The target is glycine cleavage system H protein.

Target sequence: MNIPAELKYATTDEWVKVEGDVATIGITDYAQDSLSDVVFFEAIVSVGDTIKAKQQIATVESVKAAADINSPVSGEVIAINEALADSPELVNKDPYGTAWMIKVKMSNPSELDNLMDAAGYESYCSGREH

Starting binder: MELLVYDYSNMEARRARLIQEGRRILVDKLRRARPEERIRVRRIARDYFRLFREIQRGNSRAFEEIERLIIYYVRRL

The predicted pose of the binder on its target:
């Protein structure tokens, strides 16, 4: 299971990469493995939208399940990954790289304190494996 | 992320079979659609997935809508 050391993690299996006041958001390797083959991705927010922490930002469908993807942080949506609509399998192949979902200019960076570091997320995932 | 379990037990068997057929066709097409078909397939899939979520959340009006979508659009893919 791949859990990059530089990211922060939500208990709902979203990852956050912080670069200044910008958060990039996607779903973890644990999440994509749980979903199986992803066949559909749609962002349900647009660039310029203001969103709140825990708000749904995307829908994912796989061969066996559906998922509502949430943002761990509040802010303004400044980018949406347009490639995922055409290539939803990137969520399985490269969840931390090319399958980033949205970028948010954070309005409340203290929300990052609610997230786990990589070691915490690894422990959290281990407790769920059975 | 919030997972939605696909559960057909809350509906008549004939209806469940039609809805399952629709999902099977859509998943296959989403995996295998040619580039020129992808926008059309995604639009139909978006409506199917939205309606199924409404059904799972107890919106019984969505049954007729999803059935029409399958009969008139999904089956023709």
């Amino acid at each position: 299971m791949n859990i990059p050391a530089e990211l922060k993690y939500a208990t709902t299996d979203e990852w956050v990469k912080v670069e200044g006041d910008v958060a990039t958001i996607g779903i973890t390797d644990y999440a994509q493995d749980s979903l199986s083959d992803v066949v559909f991705f749609e962002a349900i927010v647009s660039v310029g939208d203001t969103i709140k922490a825990k708000q749904q930002i995307a829908t994912v469908e796989s061969v066996k399940a559906a998922a509502d993807i949430n943002s761990p942080v509040s802010g303004e949506v400044i980018a949406i990954n347009e490639a995922l609509a055409d290539s939803p399998e990137l969520v399985n192949k490269d969840p931390y790289g090319t399958a980033w979902m949205i970028k948010v200019k954070m309005s409340n960076p203290s929300e990052l304190d609610n997230l786990m570091d990589a070691a915490g997320y690894e422990s959290y995932c281990s407790g769920r494996e059975h | 992320m919030e997972l939605l379990v696909y559960d057909y037990s809350n509906m008549e068997a004939r209806r469940a079979r039609l809805i399952q057929e629709g999902r099977r066709i859509l998943v296959d097409k989403l995996r295998r659609a040619r580039p020129e078909e992808r926008i059309r397939v995604r639009r139909i899939a978006r409506d199917y997935f939205r309606l199924f979520r409404e059904i799972q959340r107890g919106n019984s009006r969505a049954f007729e809508e999803i059935e029409r979508l399958i009969i008139y659009y999904v089956r023709r893919l």

All structures and outcomes here are computed rather than measured, with each shift in binding reflecting how a structure prediction model scores that variant's interface.

What does E2->R do in the binder's strand? E2 makes a backbone hydrogen bond with target D68, while the two negative side chains sit close together.

Result: The change is predicted to be neutral, and the starting design remains the baseline. R2 keeps the backbone bond, and removing the like-charge pairing seems to count for little alone.

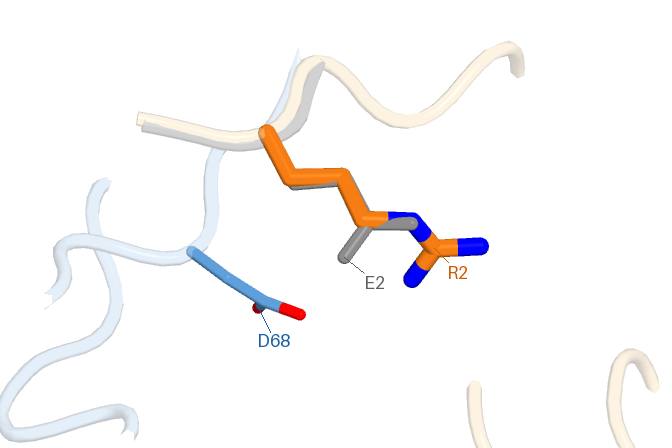
E2->R beside target D68, with the old side chain in gray, the new one in orange and target residues in blue. Only one of the repeated predictions is pictured each time, with dashes for its possible hydrogen bonds; the text follows the consensus of the predictions, so the two can differ.

What if E2->R comes with Y6->F and R38->K? Binder Y6, in the loop after the strand, hydrogen bonds to target E61 and rests against A66. Binder R38, in helix 2, only grazes target D86.

Result: Predicted affinity increases, and this candidate becomes the baseline. F6 gives up the hydrogen bond and lies against target A65 and A66, while R2 and K38 keep their predecessors' contacts. Binder R53 also reaches target T59. A better nonpolar fit at position 6 is plausible, but no single change can be credited.

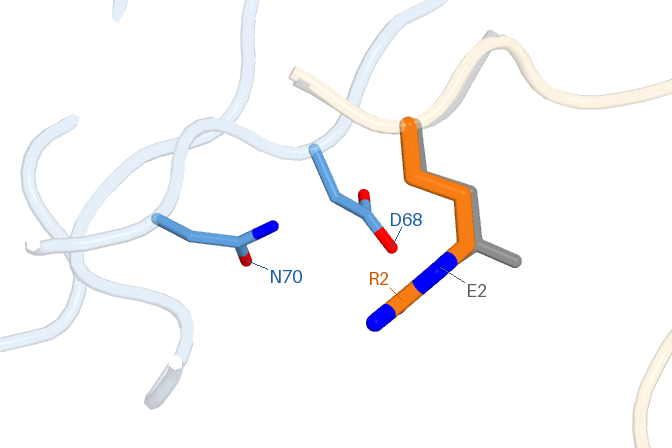
E2->R with target D68 and N70.

How does the binder respond to M1->S, F6->R and V27->I? Its terminal M1 nestles among target A31, L35, A67 and I69, with backbone hydrogen bonds to T12 and E14. F6 touches target A65 and A66, and V27, in helix 1, meets target V39 and V63.

Result: The combination is predicted to be strongly deleterious and is discarded. S1 keeps the hydrogen bonds but loses the nonpolar contacts, R6 trades its packing for a salt bridge to target E61, and I27 hardly reaches the surface. Binder R2 also loses its backbone bond. Reduced hydrophobic contact probably outweighs the new charge pair.

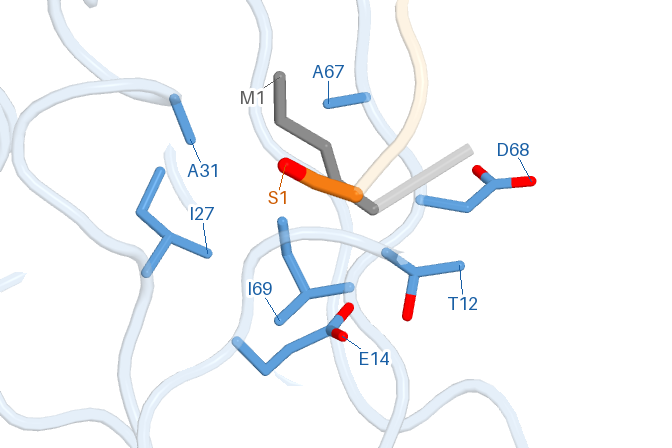
M1->S among target T12, E14, I27, A31, A67, D68 and I69.

What happens with L4->E? This binder strand residue pairs its backbone with target A66 and also leans against it.

Result: Predicted affinity decreases, so L4 stays. E4 retains the backbone bond without the packing, and binder V27 and R31 both lose contact with target V63. A carboxylate is likely a poor partner for alanine on an already acidic surface.

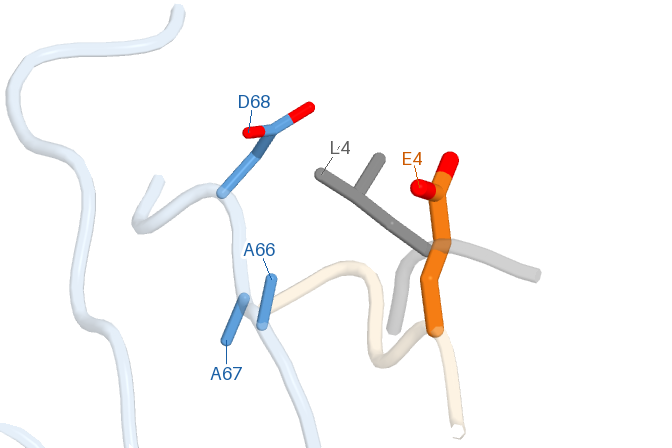
L4->E alongside target A66, A67 and D68.

What about R31->E, R46->N and R53->M? In binder helix 1, R31 forms a salt bridge with target D37 and touches V39 and V63. In helix 2, R46 lies against target F40 and E42, while R53 touches target T59 and pairs with E61 and D68.

Result: This candidate is far inferior by the score and is dropped. E31 has no lasting contact, N46 keeps target F40 and bonds to the backbone of A85, and M53 touches target T59, E61 and A66 without salt bridges. Binder L30 and A45 also come away from target F40. Losing positive charges that complement the target's acids is a likely cause.

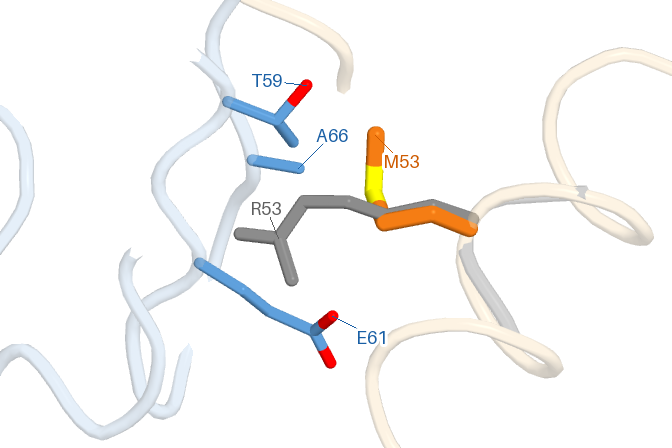
R53->M near target T59, E61 and A66, with the old binder overlaid on the new pose.

Does L26->V matter? L26 sits in binder helix 1 and makes no consistent contact with the target.

Result: The change is predicted to be beneficial and joins the baseline. V26 has no consistent contact either, although binder R50 gains a salt bridge with target E42. The smaller side chain may alter how the helices settle, but its own contacts do not explain the gain.

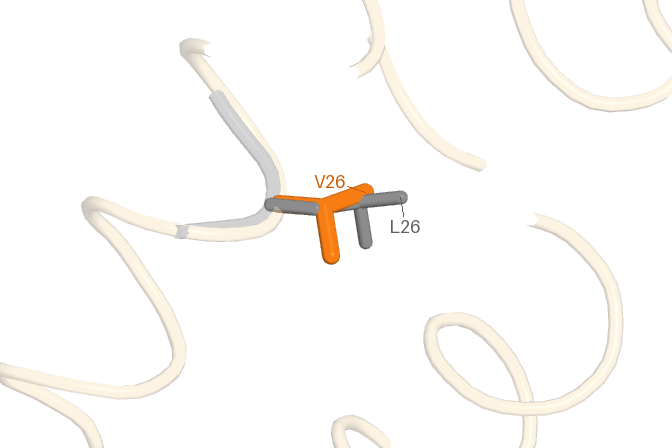
L26->V, with no target residue close enough to draw.

What does L3->M do? From the binder's strand, L3 brushes target L35, A65, A66 and A67.

Result: Predicted affinity is about the same, and the baseline stands. M3 skims those residues plus target S34, so the more flexible chain apparently finds no firmer hold.

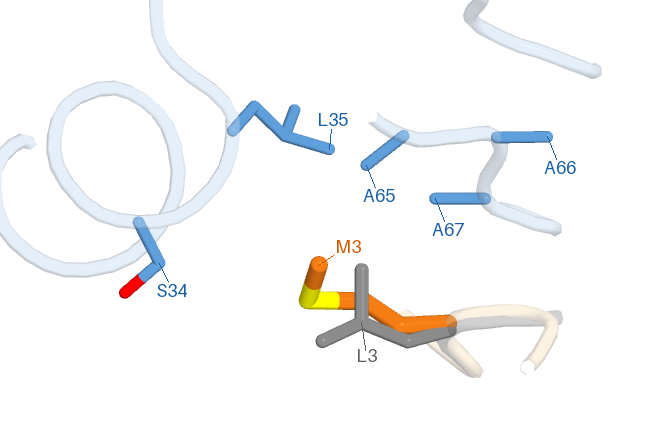
L3->M near target S34, L35, A65, A66 and A67.

How do V27->Y, L30->V and F49->Y fare together? In binder helix 1, V27 contacts target V39 and V63, and L30 contacts target V39 and F40. F49, in binder helix 2, rests on target F40 and E61.

Result: Predicted affinity falls sharply, and none is kept. The model cannot place this binder with confidence, so its new contacts are unknown. Enlarging two side chains and shrinking a third may spoil a closely fitted hydrophobic patch.

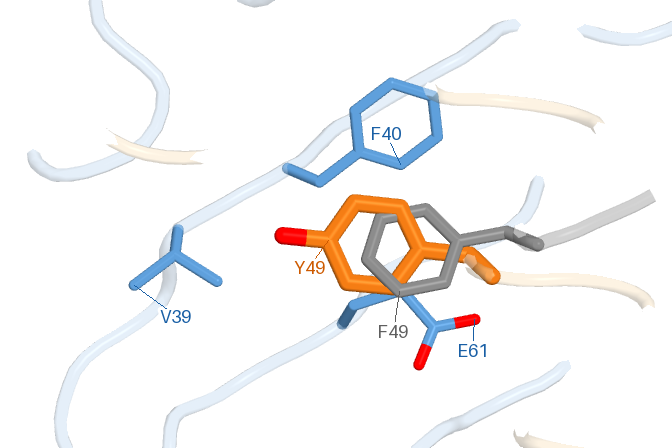
F49->Y with target V39, F40 and E61.

What about L3->I, a differently branched side chain where the binder's leucine lightly touches target L35 and A65 through A67?

Result: The swap is predicted to be harmless, though it is not adopted. I3 makes the same glancing contacts, suggesting that exact shape matters little here.

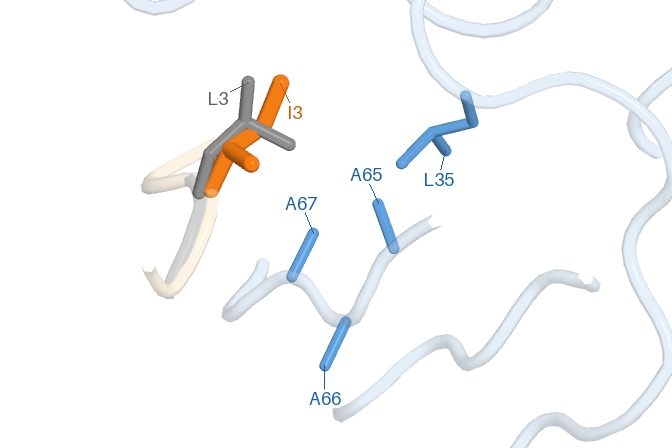
L3->I near target L35, A65, A66 and A67.

What follows from R2->K, R23->E and D47->E? Binder R2 pairs its backbone with target D68. R23, in binder helix 1, forms a salt bridge with target E61 and hydrogen bonds to the backbone of S62 and V63. Binder D47, in helix 2, has no regular target partner.

Result: The set is predicted to be very harmful, leaving the baseline unchanged. K2 and E23 lose those bonds, and E47 remains unengaged. Binder M1 also loses target E14 and I69, and binder F6 loses target A66. Repulsion between E23 and target E61 could contribute, as could the loosened strand.

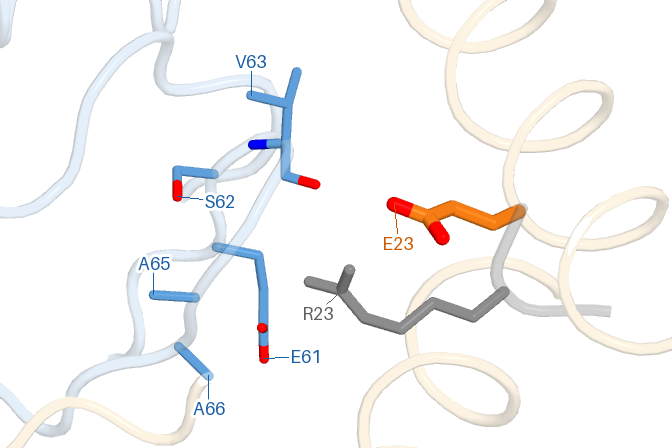
R23->E near target E61, S62, V63, A65 and A66.

And R23->L with F52->L and E64->D? Binder R23 bonds to target E61, S62 and V63, while binder F52 in helix 2 and E64 in helix 3 have no stable target contacts.

Result: This candidate is superior by the score and becomes the baseline. L23 only grazes target V63, and L52 and D64 stay out of contact. Binder L3 now settles against target L35 and A65, and binder F6 against target V63, though some contacts disappear, including binder R50's salt bridge. R23's polar bonds appear dispensable, and a reseated strand and loop may explain the gain, but the changes are not tested separately.

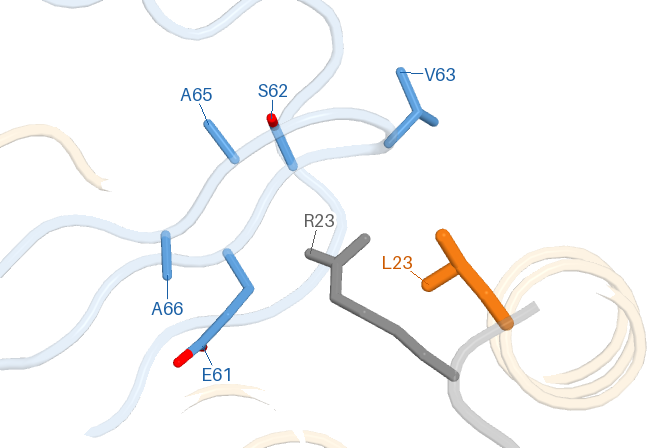
R23->L near target E61, S62, V63, A65 and A66.

What is the effect of M1->N, R2->S and R53->W? Binder M1 occupies the pocket lined by target A31, L35, A67 and I69. In this baseline, R2 has both a backbone bond and a salt bridge to target D68, and R53 touches target T59 and A66 while pairing with E61.

Result: These changes are predicted to be deleterious and are set aside. N1 has no lasting contact, S2 only skims the target, and W53 lies along target A66, A67 and D68. Binder R57 loses its salt bridge to target D68 too. The tryptophan's packing probably cannot replace the terminal anchor and the charge pairs.

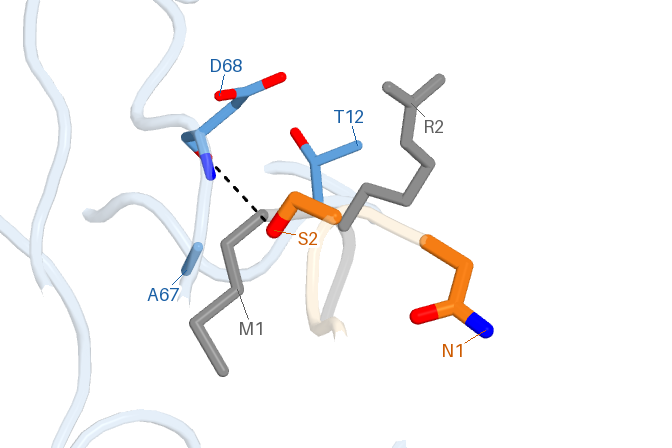
M1->N and R2->S near target T12, A67 and D68, with the old binder overlaid on the new pose.

How does A13->P play out? A13 lies in binder helix 1 without a steady partner on the target.

Result: The outcome is neutral by the score, and A13 stays. P13 does not engage the target either. Proline often disrupts helices, but may be tolerated this near the start of one.

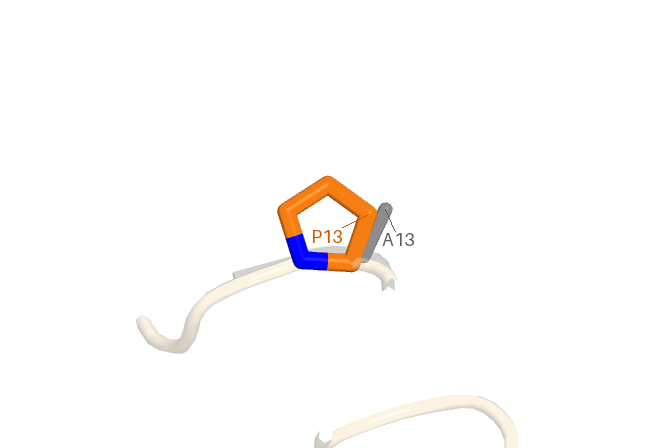
A13->P, with no target residue within drawing range.

What do F6->Y, L23->F and V27->I do together? Binder F6 lies along target V63 through A66, with a backbone bond to K64. L23 brushes target V63, and V27 presses against target V39 and V63.

Result: Predicted affinity decreases, and the baseline holds. Y6 adds a hydrogen bond to target E61 and F23 meets target V63, but Y6 and I27 both lose that valine. Binder F49 also loses target V39. A poorer fit around these two valines may be responsible.

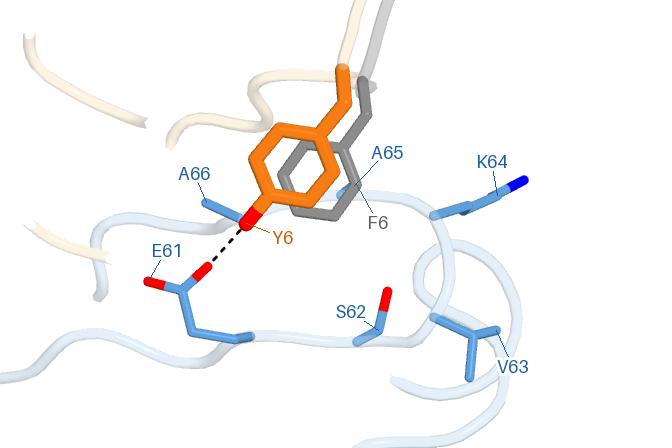
F6->Y beside target E61 through A66.

What does L3->M do now that binder L3 rests against target L35 and A65?

Result: It is again predicted to be neutral, so leucine remains. M3 keeps both contacts and adds target S34, consistent with a position that accepts several nonpolar side chains.

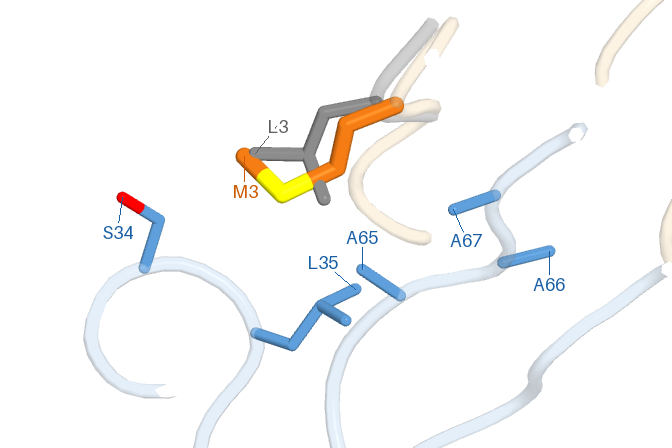
L3->M with target S34, L35, A65, A66 and A67.

How about M1->Q, L4->M and F6->I? Binder M1 fills its nonpolar pocket, L4 pairs its backbone with target A66, and F6 covers target V63 through A66.

Result: Predicted affinity drops steeply, and the candidate is discarded. Q1 leaves the pocket and merely brushes target R128, while binder R2 loses its backbone bond to target D68. M4 adds packing against target A66, but I6 holds only target K64. The empty pocket and reduced loop coverage are both plausible causes.

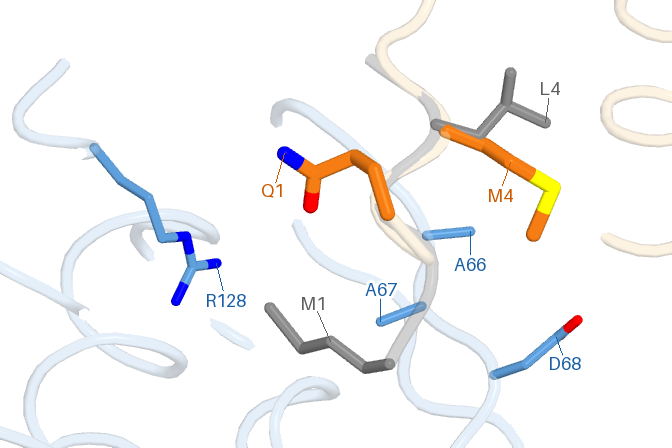
M1->Q and L4->M with target A66, A67, D68 and R128, the old binder overlaid on the new pose.

Does Y8->F make a difference? Y8 is a binder loop residue with no persistent target contact.

Result: The score is about level, and Y8 is retained. F8 finds no partner either, and binder F6 loses its contact with target V63 at no apparent cost.

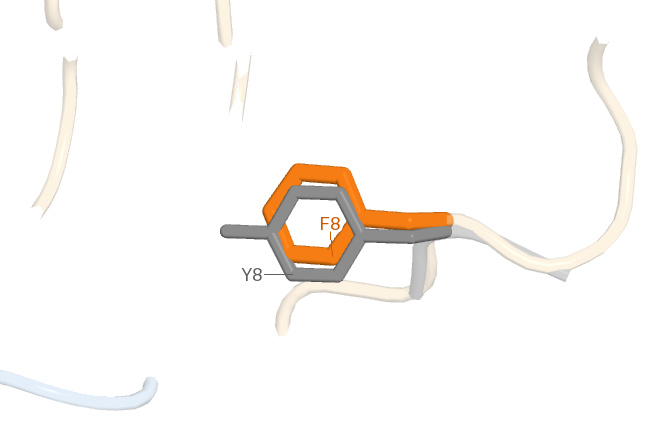
Y8->F, with no target residue near enough to show.

What does R61->A do? Binder R61 sits in helix 3 and has no regular contact with the target.

Result: The change is predicted to be neutral and is not carried forward. A61 is likewise uninvolved, probably because this position lies outside the interface.

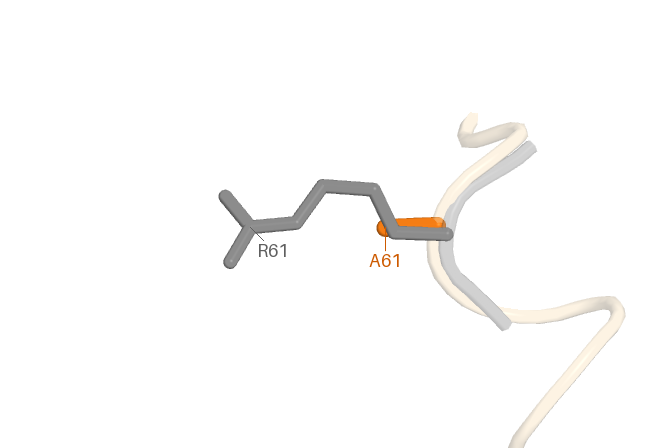
R61->A, with no target residue close enough to appear.

The best design overall carries E2->R, Y6->F, R23->L, L26->V, R38->K, F52->L and E64->D. It is far superior to the start by the score, and its interface is predicted with confidence.

Final binder: MRLLVFDYSNMEARRARLIQEGLRIVVDKLRRARPEEKIRVRRIARDYFRLLREIQRGNSRAFDEIERLIIYYVRRL

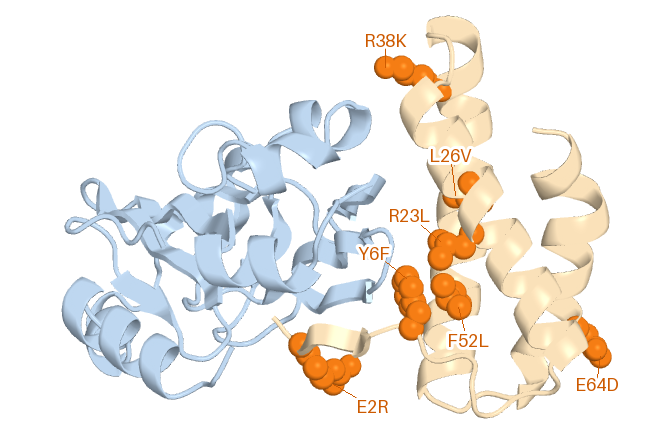
The final complex, with the target in pale blue, the binder in pale orange and side chains that differ from the start as orange spheres.

The predictions favor a binder whose N-terminal segment pairs its backbone with target K64, A66 and D68. Methionine at position 1 fills the pocket of target A31, L35, A67 and I69, and arginine at 2 can pair with target D68. Position 3 accepts leucine, methionine or isoleucine, position 4 prefers leucine to glutamate, and phenylalanine at 6 covers target V63 through A66.

On the helices, they favor closely fitting nonpolar side chains, binder V27, L30, A45 and F49, over the patch formed by target V39, F40 and V63. Around it, binder R31, R46, R53 and R57 pair with target D37, E42, E61 and D68 respectively, and binder R42 bonds to the target's backbone. Leucine at 23 and valine at 26 suit the design despite little direct contact.

The predictions argue against polar replacements for binder M1, acidic residues at 4, 23 or 31, removing the arginines that face target acids, and resizing the side chains over the hydrophobic patch. Apart from L4->E, those warnings come from combined changes, so they apply more firmly to the combinations than to any one position.